Engineer: The target is a bacterial histidinol-phosphate aminotransferase.

Target sequence: MTRFRPAIDSLRAYAPGEQPPDGVDVVKLNTNENPYPPSPRALAALAAIDAESLRRYPQPLAGTFRRSAAEVLGVDPEWILVGNGSDDLLTMLFRAVTGAGRAVAYPAPTYVLYRTLAAIQGAPVLEAPFDEDYTLPVDALADSGAALTIVANPNSPSGTAATTEQLARLADRAAGVVAVDEAYVAFADGSALDLVRGNDRVIVLRTLSKSHGLAGLRLGFGIAHPDLLSGLAKVKDSYNVDAVAAAVGAAAVRDVAYTRETVERIRRTRARLGRALADRGFRIWPSQANFVLARPADGDARRLYHGLRERGVLVRYFAEPGLADKLRITVGTEQETTRLLSALADLTP

Starting binder sequence: GESEEERKRREREEKQDSKDLKNTMRFLKNANKMKKWKKQDLKAVEKGLKEIKEKHKDSDNKELKRLLKEAQKKFKEAQKQYKKDKANGDIDDD

Modelled complex:
Amino acid sequence: MTRFRPAIDSLRAYAPGEQPPDGVDVVKLNTNENPYPPSPRALAALAAIDAESLRRYPQPLAGTFRRSAAEVLGVDPEWILVGNGSDDLLTMLFRAVTGAGRAVAYPAPTYVLYRTLAAIQGAPVLEAPFDEDYTLPVDALADSGAALTIVANPNSPSGTAATTEQLARLADRAAGVVAVDEAYVAFADGSALDLVRGNDRVIVLRTLSKSHGLAGLRLGFGIAHPDLLSGLAKVKDSYNVDAVAAAVGAAAVRDVAYTRETVERIRRTRARLGRALADRGFRIWPSQANFVLARPADGDARRLYHGLRERGVLVRYFAEPGLADKLRITVGTEQETTRLLSALADLTP
Amino acid sequence: GESEEERKRREREEKQDSKDLKNTMRFLKNANKMKKWKKQDLKAVEKGLKEIKEKHKDSDNKELKRLLKEAQKKFKEAQKQYKKDKANGDIDDD
């Protein structure tokens, strides 16, 4: 008797971005972390956590955070389901919606977790290829017959975003649930949130990891019609969000002014980075995220990855076909961007 | 006999599984067109069709039975195309 289901035996574990050794001073631009600290209000909430909230089980629906997020977004709290990061919402979606006779579709290349979650469920997969411009393949996705269609928007690793009109066409035509994974939406010009109000098969996924500098808190949420969320709640862990995350997250989302300021800094630095790379002959894809996908003129992204790493600058390199000639570069501070560009100048005379 | 609650539940399941069969046939059509088959996807579709067949083996719902037969035919066509594409070197997913 084997220990694991056949689907697990063939599965490869998720490979996270490189973590530098402790104590090594590097410019870390490889995992899309926010370069700025969390809101001072969030840090104050962390300092104010008391023993009683720790010794008791948390609110099962993370009500403190749920209500705060709802107020900020202008939606009823019943339209929000909170998760242990947005990956928890993805896990719930795959558990509730997909299986042997219920396929999943998404454009590719995209967030690698989707393929892993499908394999865990034993679900058939249709990967609809992007073109060279990373244009959303609406027809292929809408016609797929999938029970779950997922679109990362903005997409990783491309940074590109579909229009609201393209997403509306997809959502209207798709047979099943449509999930718009908005992990990077804070840095974008628009969102799919309004589609949720008009279509009870649409869910939008959000996270505090990027926009709020709280990747370490593991806090995300889904916004959808309550009937859709009730199905996801059946496959949720009972106490999936800890009391610390709920309290700190509530303070973070309420500090709209701080979030807006840091997001705007990142967007300005993104524009500088894009111009500087283009001036050095890189092809740049337009980004609505906190990173840029760039292809060097000679296509030798692997050499640049290693050369930057030797100079104390970490970026993301993907060895897979279609991405091996590109780098994904997180948008850091102005100073971090200057250090990246200085190192690049040494490598691309 | 079957209670009213049991009949309503059966009818809901038959309606949902009929939709799943139609969607499965749509999936098969598009996967064939795109030549993006993986061995695990074929196994997943086959398993799903077997589950629906067993679940409703005693059903007298003519539309459900017709859709199941049609989906099984489409699956066999897709399986045949996968073997051809793999033999031609168009797919390598082992």

All structures and effects on binding here are computed, not measured.

The first design swaps K38R in the binder's second helix. How does it fare?

Analyst: It is predicted to improve binding. The binder's K38 sits close to the target's R115, two positive charges side by side. Arginine instead rests against target V125, while binder M34 picks up target A128 and binder A44 picks up target A100. Since the charge is unchanged, the benefit probably comes from placement and packing. This becomes the working design.

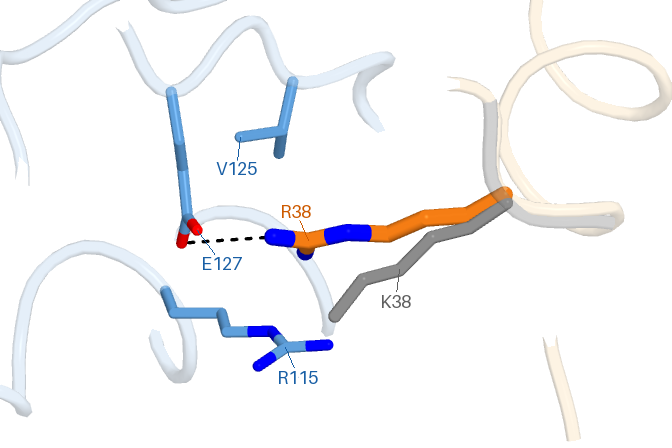
K38R beside target R115, V125 and E127, with the old side chain in gray, the new one in orange and target residues in blue. Only one of the repeated predictions is pictured each time, with dashes for its possible hydrogen bonds; the text counts only contacts that most of the models share.

Engineer: What about D20Y in the first helix together with A44V in the second?

Analyst: The pair is predicted to weaken binding severely. In the working design, binder D20 forms a salt bridge with target R102, and binder A44 lies against target A100 and P124. The variant has no reliable placement, so its contacts are unknown. Tyrosine cannot make that salt bridge, and branched valine may crowd the alanine's site, but neither swap can be singled out. Both are dropped.

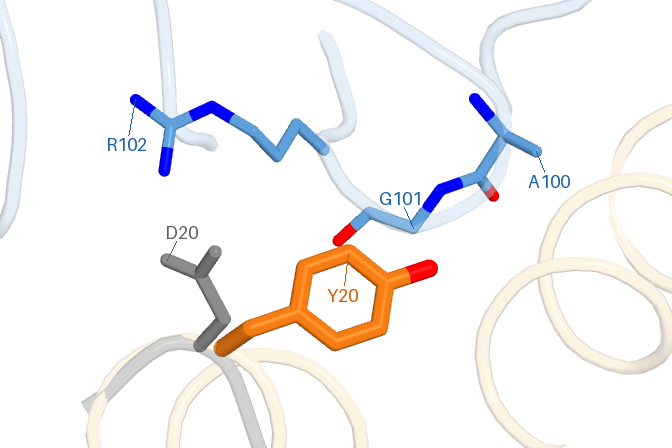
D20Y laid onto the earlier design's pose, near target A100, G101 and R102.

Engineer: How does R38Y with A44L compare?

Analyst: Predicted binding is essentially unchanged. Tyrosine keeps the arginine's contact with target V125, adds target R115 and E127, and hydrogen-bonds to that glutamate. Leucine stays on target P124 but leaves A100 for G122 and A123. Binder M34 also loses target A128. Gains and losses may cancel, or both swaps may matter little. The working design keeps R38 and A44.

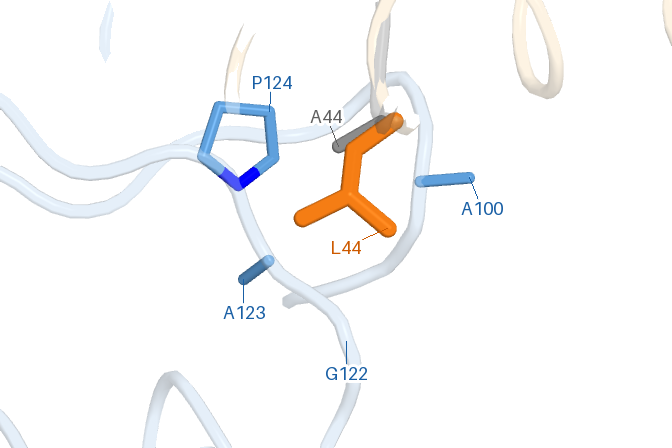
A44L with target A100, G122, A123 and P124.

Engineer: And M34Q, in the loop between those two binder helices?

Analyst: That design underperforms in silico. Methionine lies against target L126 and A128, whereas glutamine touches only L126. A polar amide is probably a poorer partner for this nonpolar patch than methionine's flexible, hydrophobic side chain. M34 stays.

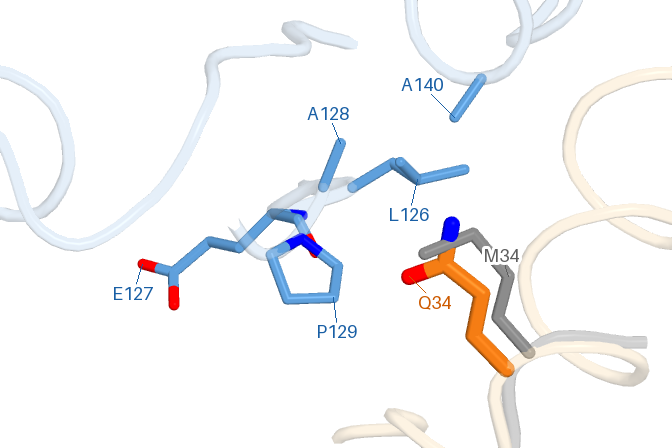
M34Q alongside target L126, E127, A128, P129 and A140.

Engineer: What happens when R38Y is paired with V45A, both in the second helix?

Analyst: This combination is predicted to destabilize the complex greatly. Before the swaps, binder R38 touches target V125 and binder V45 touches target P124. Afterward, the binder cannot be positioned with any certainty. Because R38Y is tolerated alongside A44L, suspicion falls on V45A, which removes hydrophobic bulk next to the proline ring. That remains an inference, since the two swaps come together. Neither is kept.

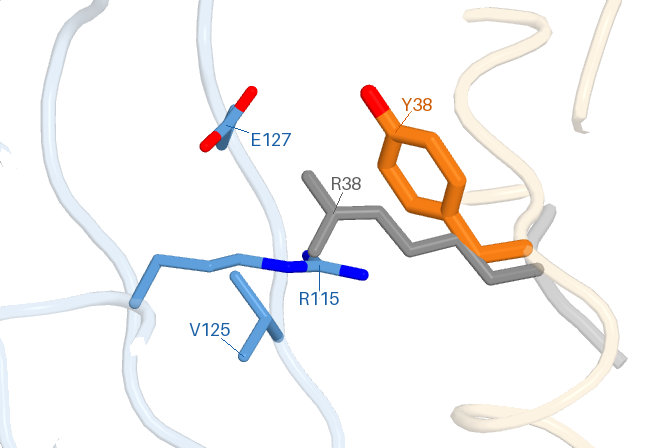
R38Y with target R115, V125 and E127.

Engineer: Back in the binder's first helix, what does N23K do?

Analyst: It is predicted to impair binding sharply. Binder N23 fits against G145 in a target loop, and with lysine there is no dependable bound structure to inspect. Glycine leaves the target's backbone exposed, so a compact, neutral amide may suit it better than a long, charged chain. The working design retains N23.

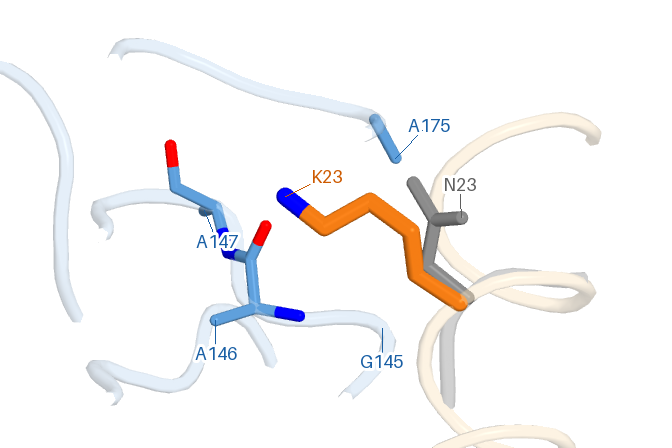
N23K laid onto the earlier design's pose, near target G145, A146, A147 and A175.

Engineer: How about A44Q on its own?

Analyst: Binding is predicted to diminish. Alanine touches target A100 and P124, while glutamine keeps P124 and trades A100 for G122. A hydrogen bond appears between binder T24 and the backbone of target G101, yet the design still loses ground. The longer side chain seems unable to use the space that alanine's methyl group fills, and A44 stays.

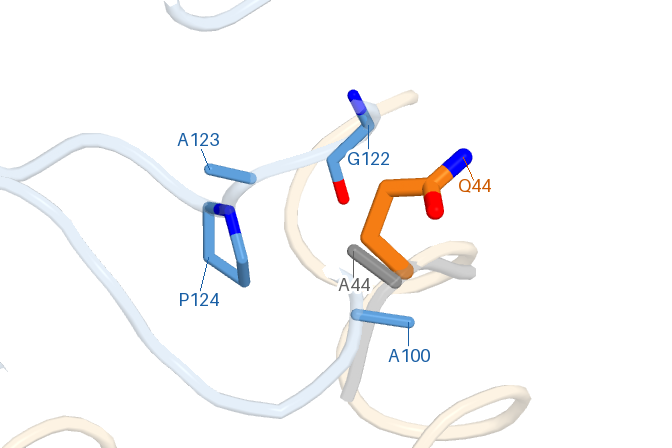
A44Q among target A100, G122, A123 and P124.

Engineer: What comes of V45I with G48F, about a turn apart on the second helix?

Analyst: Together they are predicted to strengthen binding. Isoleucine holds the valine's contact with target P124. Binder G48 only grazes target A100 and G101, but phenylalanine settles against both. Binder F27 loses its backbone hydrogen bond to target S144, and binder K47 loses target A100. Filling the gap beside the glycine plausibly outweighs those losses, and replacing glycine may also steady the helix, though the credit belongs to the pair. Both swaps join K38R in the working design.

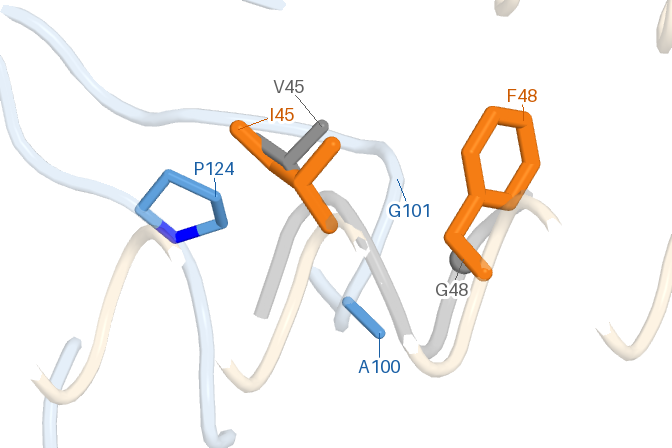
V45I and G48F with target A100, G101 and P124.

Engineer: And D20E combined with N23R in the first helix?

Analyst: That design underperforms by a wide margin in silico. Glutamate preserves the aspartate's packing and salt bridge with target R102. Arginine gives up the asparagine's contact with target G145 and hydrogen-bonds to the backbone of target A175, but it also brings positive charge close to R102. Repulsion and lost packing are plausible causes, in line with N23K, although a cost from D20E cannot be excluded. Both swaps are set aside.

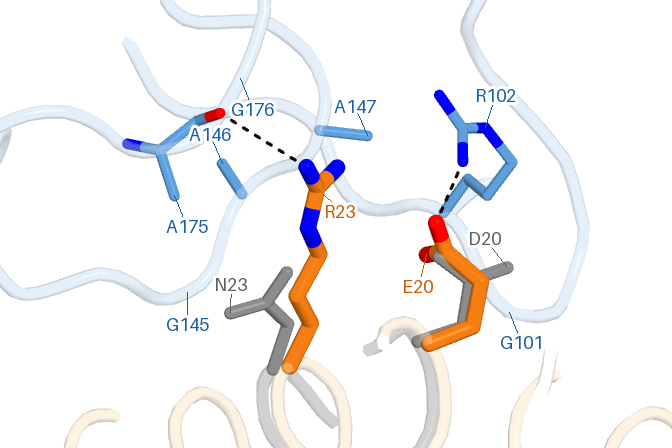
N23R and D20E near target G101, R102, G145 and A175.

Engineer: What is the effect of D41N in the second helix?

Analyst: It is predicted to boost binding. Aspartate and asparagine both touch target P124 and hydrogen-bond to the backbone of target V125, so the local contacts alone don't explain the difference. Elsewhere, binder F27 regains its backbone hydrogen bond to target S144, and binder W37 comes to lie on target R115 and V125, while binder R38 leaves V125. A neutral amide may be easier to bury against a strand than a carboxylate, and it can donate hydrogen bonds as well as accept them. D41N is carried forward.

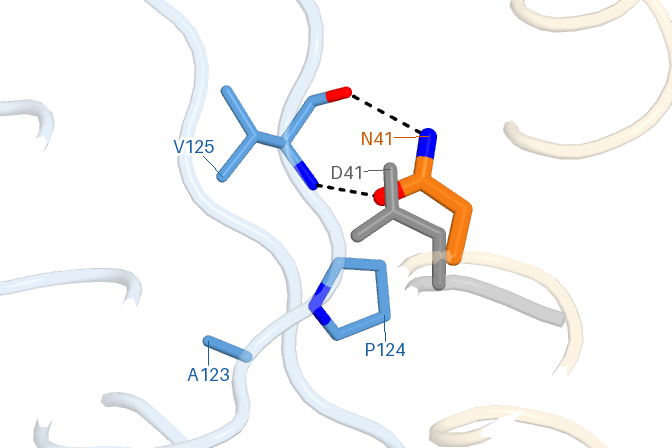
D41N beside target A123, P124 and V125.

Engineer: On that background, how does A44K do?

Analyst: The swap is predicted to weaken binding. Lysine keeps target P124, reaches G122 and A123, and hydrogen-bonds to the A123 backbone. However, the alanine's contact with target A100 disappears, as does the one that binder K47 again makes with A100 in the working design. As with glutamine, the new contacts apparently fail to replace a close fit. Alanine is retained.

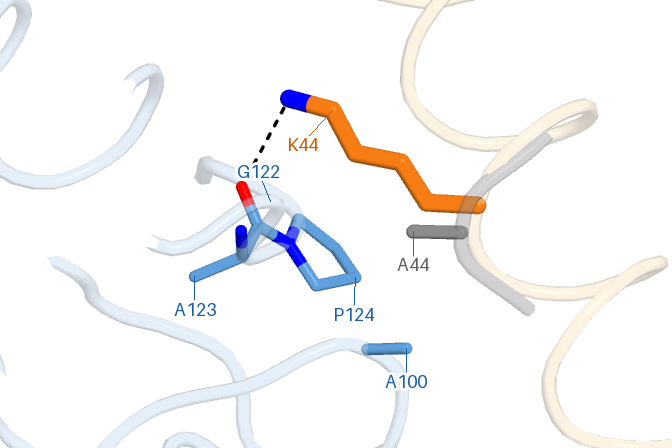
A44K with target A100, G122, A123 and P124.

Engineer: What about A44W at the same binder position?

Analyst: Tryptophan is predicted to destabilize the complex. It touches target A7, G122 and P124, but misses the A100 that alanine reaches. Binder K47 also loses target A100, and binder W37 loses a hydrogen bond to target E127. The bulky ring may nudge the helix enough to disturb its neighbors. The working design is unchanged.

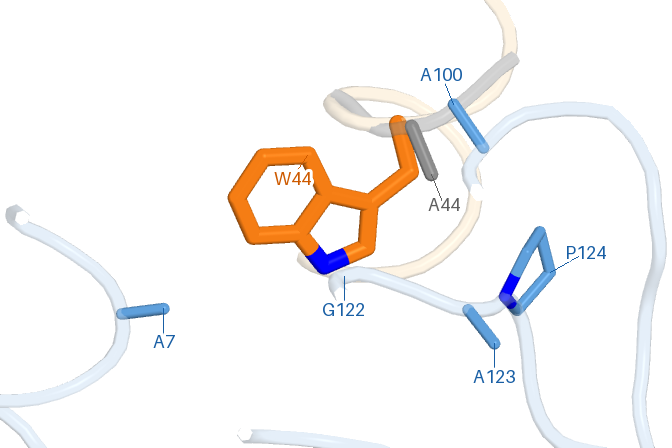
A44W with target A7, A100, G122, A123 and P124.

Engineer: How does N23S with F27I turn out, in the first helix?

Analyst: A large drop in binding is predicted. Serine scarcely reaches target G145, where asparagine fits closely. Binder F27 spans target A103, P124, V125 and L126, whereas isoleucine keeps only A103 and L126 and lacks the backbone hydrogen bond to target S144. Binder I45 also comes off target P124. Binder R26 gains packing against target S144, and binder N30 a hydrogen bond to its backbone. The smaller side chains probably leave the interface underfilled, but their shares of the loss cannot be separated. Neither is adopted.

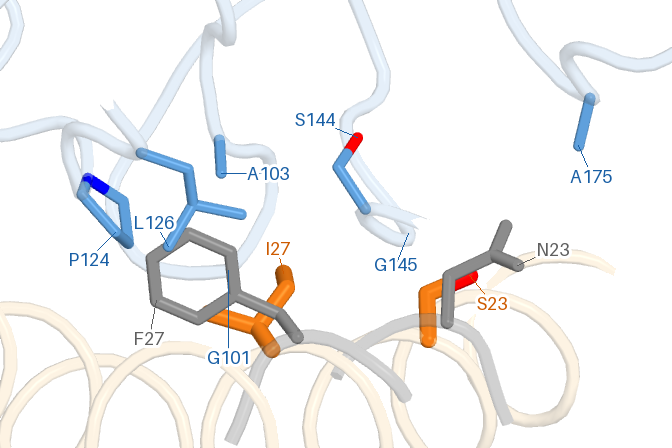
F27I and N23S near target A103, P124, L126, S144 and G145.

Engineer: Which design is best overall?

Analyst: The one carrying K38R, D41N, V45I and G48F. It far outperforms the starting binder in silico, and its interface is predicted with confidence.

Final binder sequence: GESEEERKRREREEKQDSKDLKNTMRFLKNANKMKKWRKQNLKAIEKFLKEIKEKHKDSDNKELKRLLKEAQKKFKEAQKQYKKDKANGDIDDD

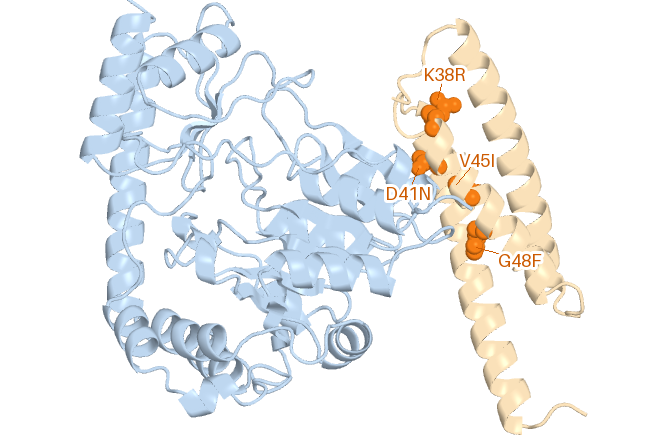
The whole final complex, with the target in pale blue, the binder in pale orange and side chains that differ from the start as orange spheres.

Engineer: So what does this target want from a binder?

Analyst: The predictions favor hydrophobic cover over the target's stretch from P124 to E127 and the loop around A100. The binder's aromatic F27 spans target A103 and P124 through L126, while binder I45 meets P124 and binder F48 covers A100 and G101. In the binder's loop, methionine is preferred to glutamine at 34, against target L126, and W37 lies across target R115, V125 and E127. Nearby, arginine is favored over lysine at binder position 38.

Polar contacts border that patch. Neutral asparagine is favored over aspartate at binder position 41, beside the backbone of target V125. The acidic binder D20 pairs with target R102, the compact binder N23 fits target G145, and binder N30 hydrogen-bonds to the backbone of target D143.

The predictions argue against long, positive side chains at binder position 23. Designs that shrink 27 or 45, or remove the acid at 20, also fare far worse, though each carries a second swap. Binder position 44 is best left as alanine, close to target A100 and P124: glutamine, lysine and tryptophan each underperform despite making new contacts, and leucine only breaks even in company with R38Y.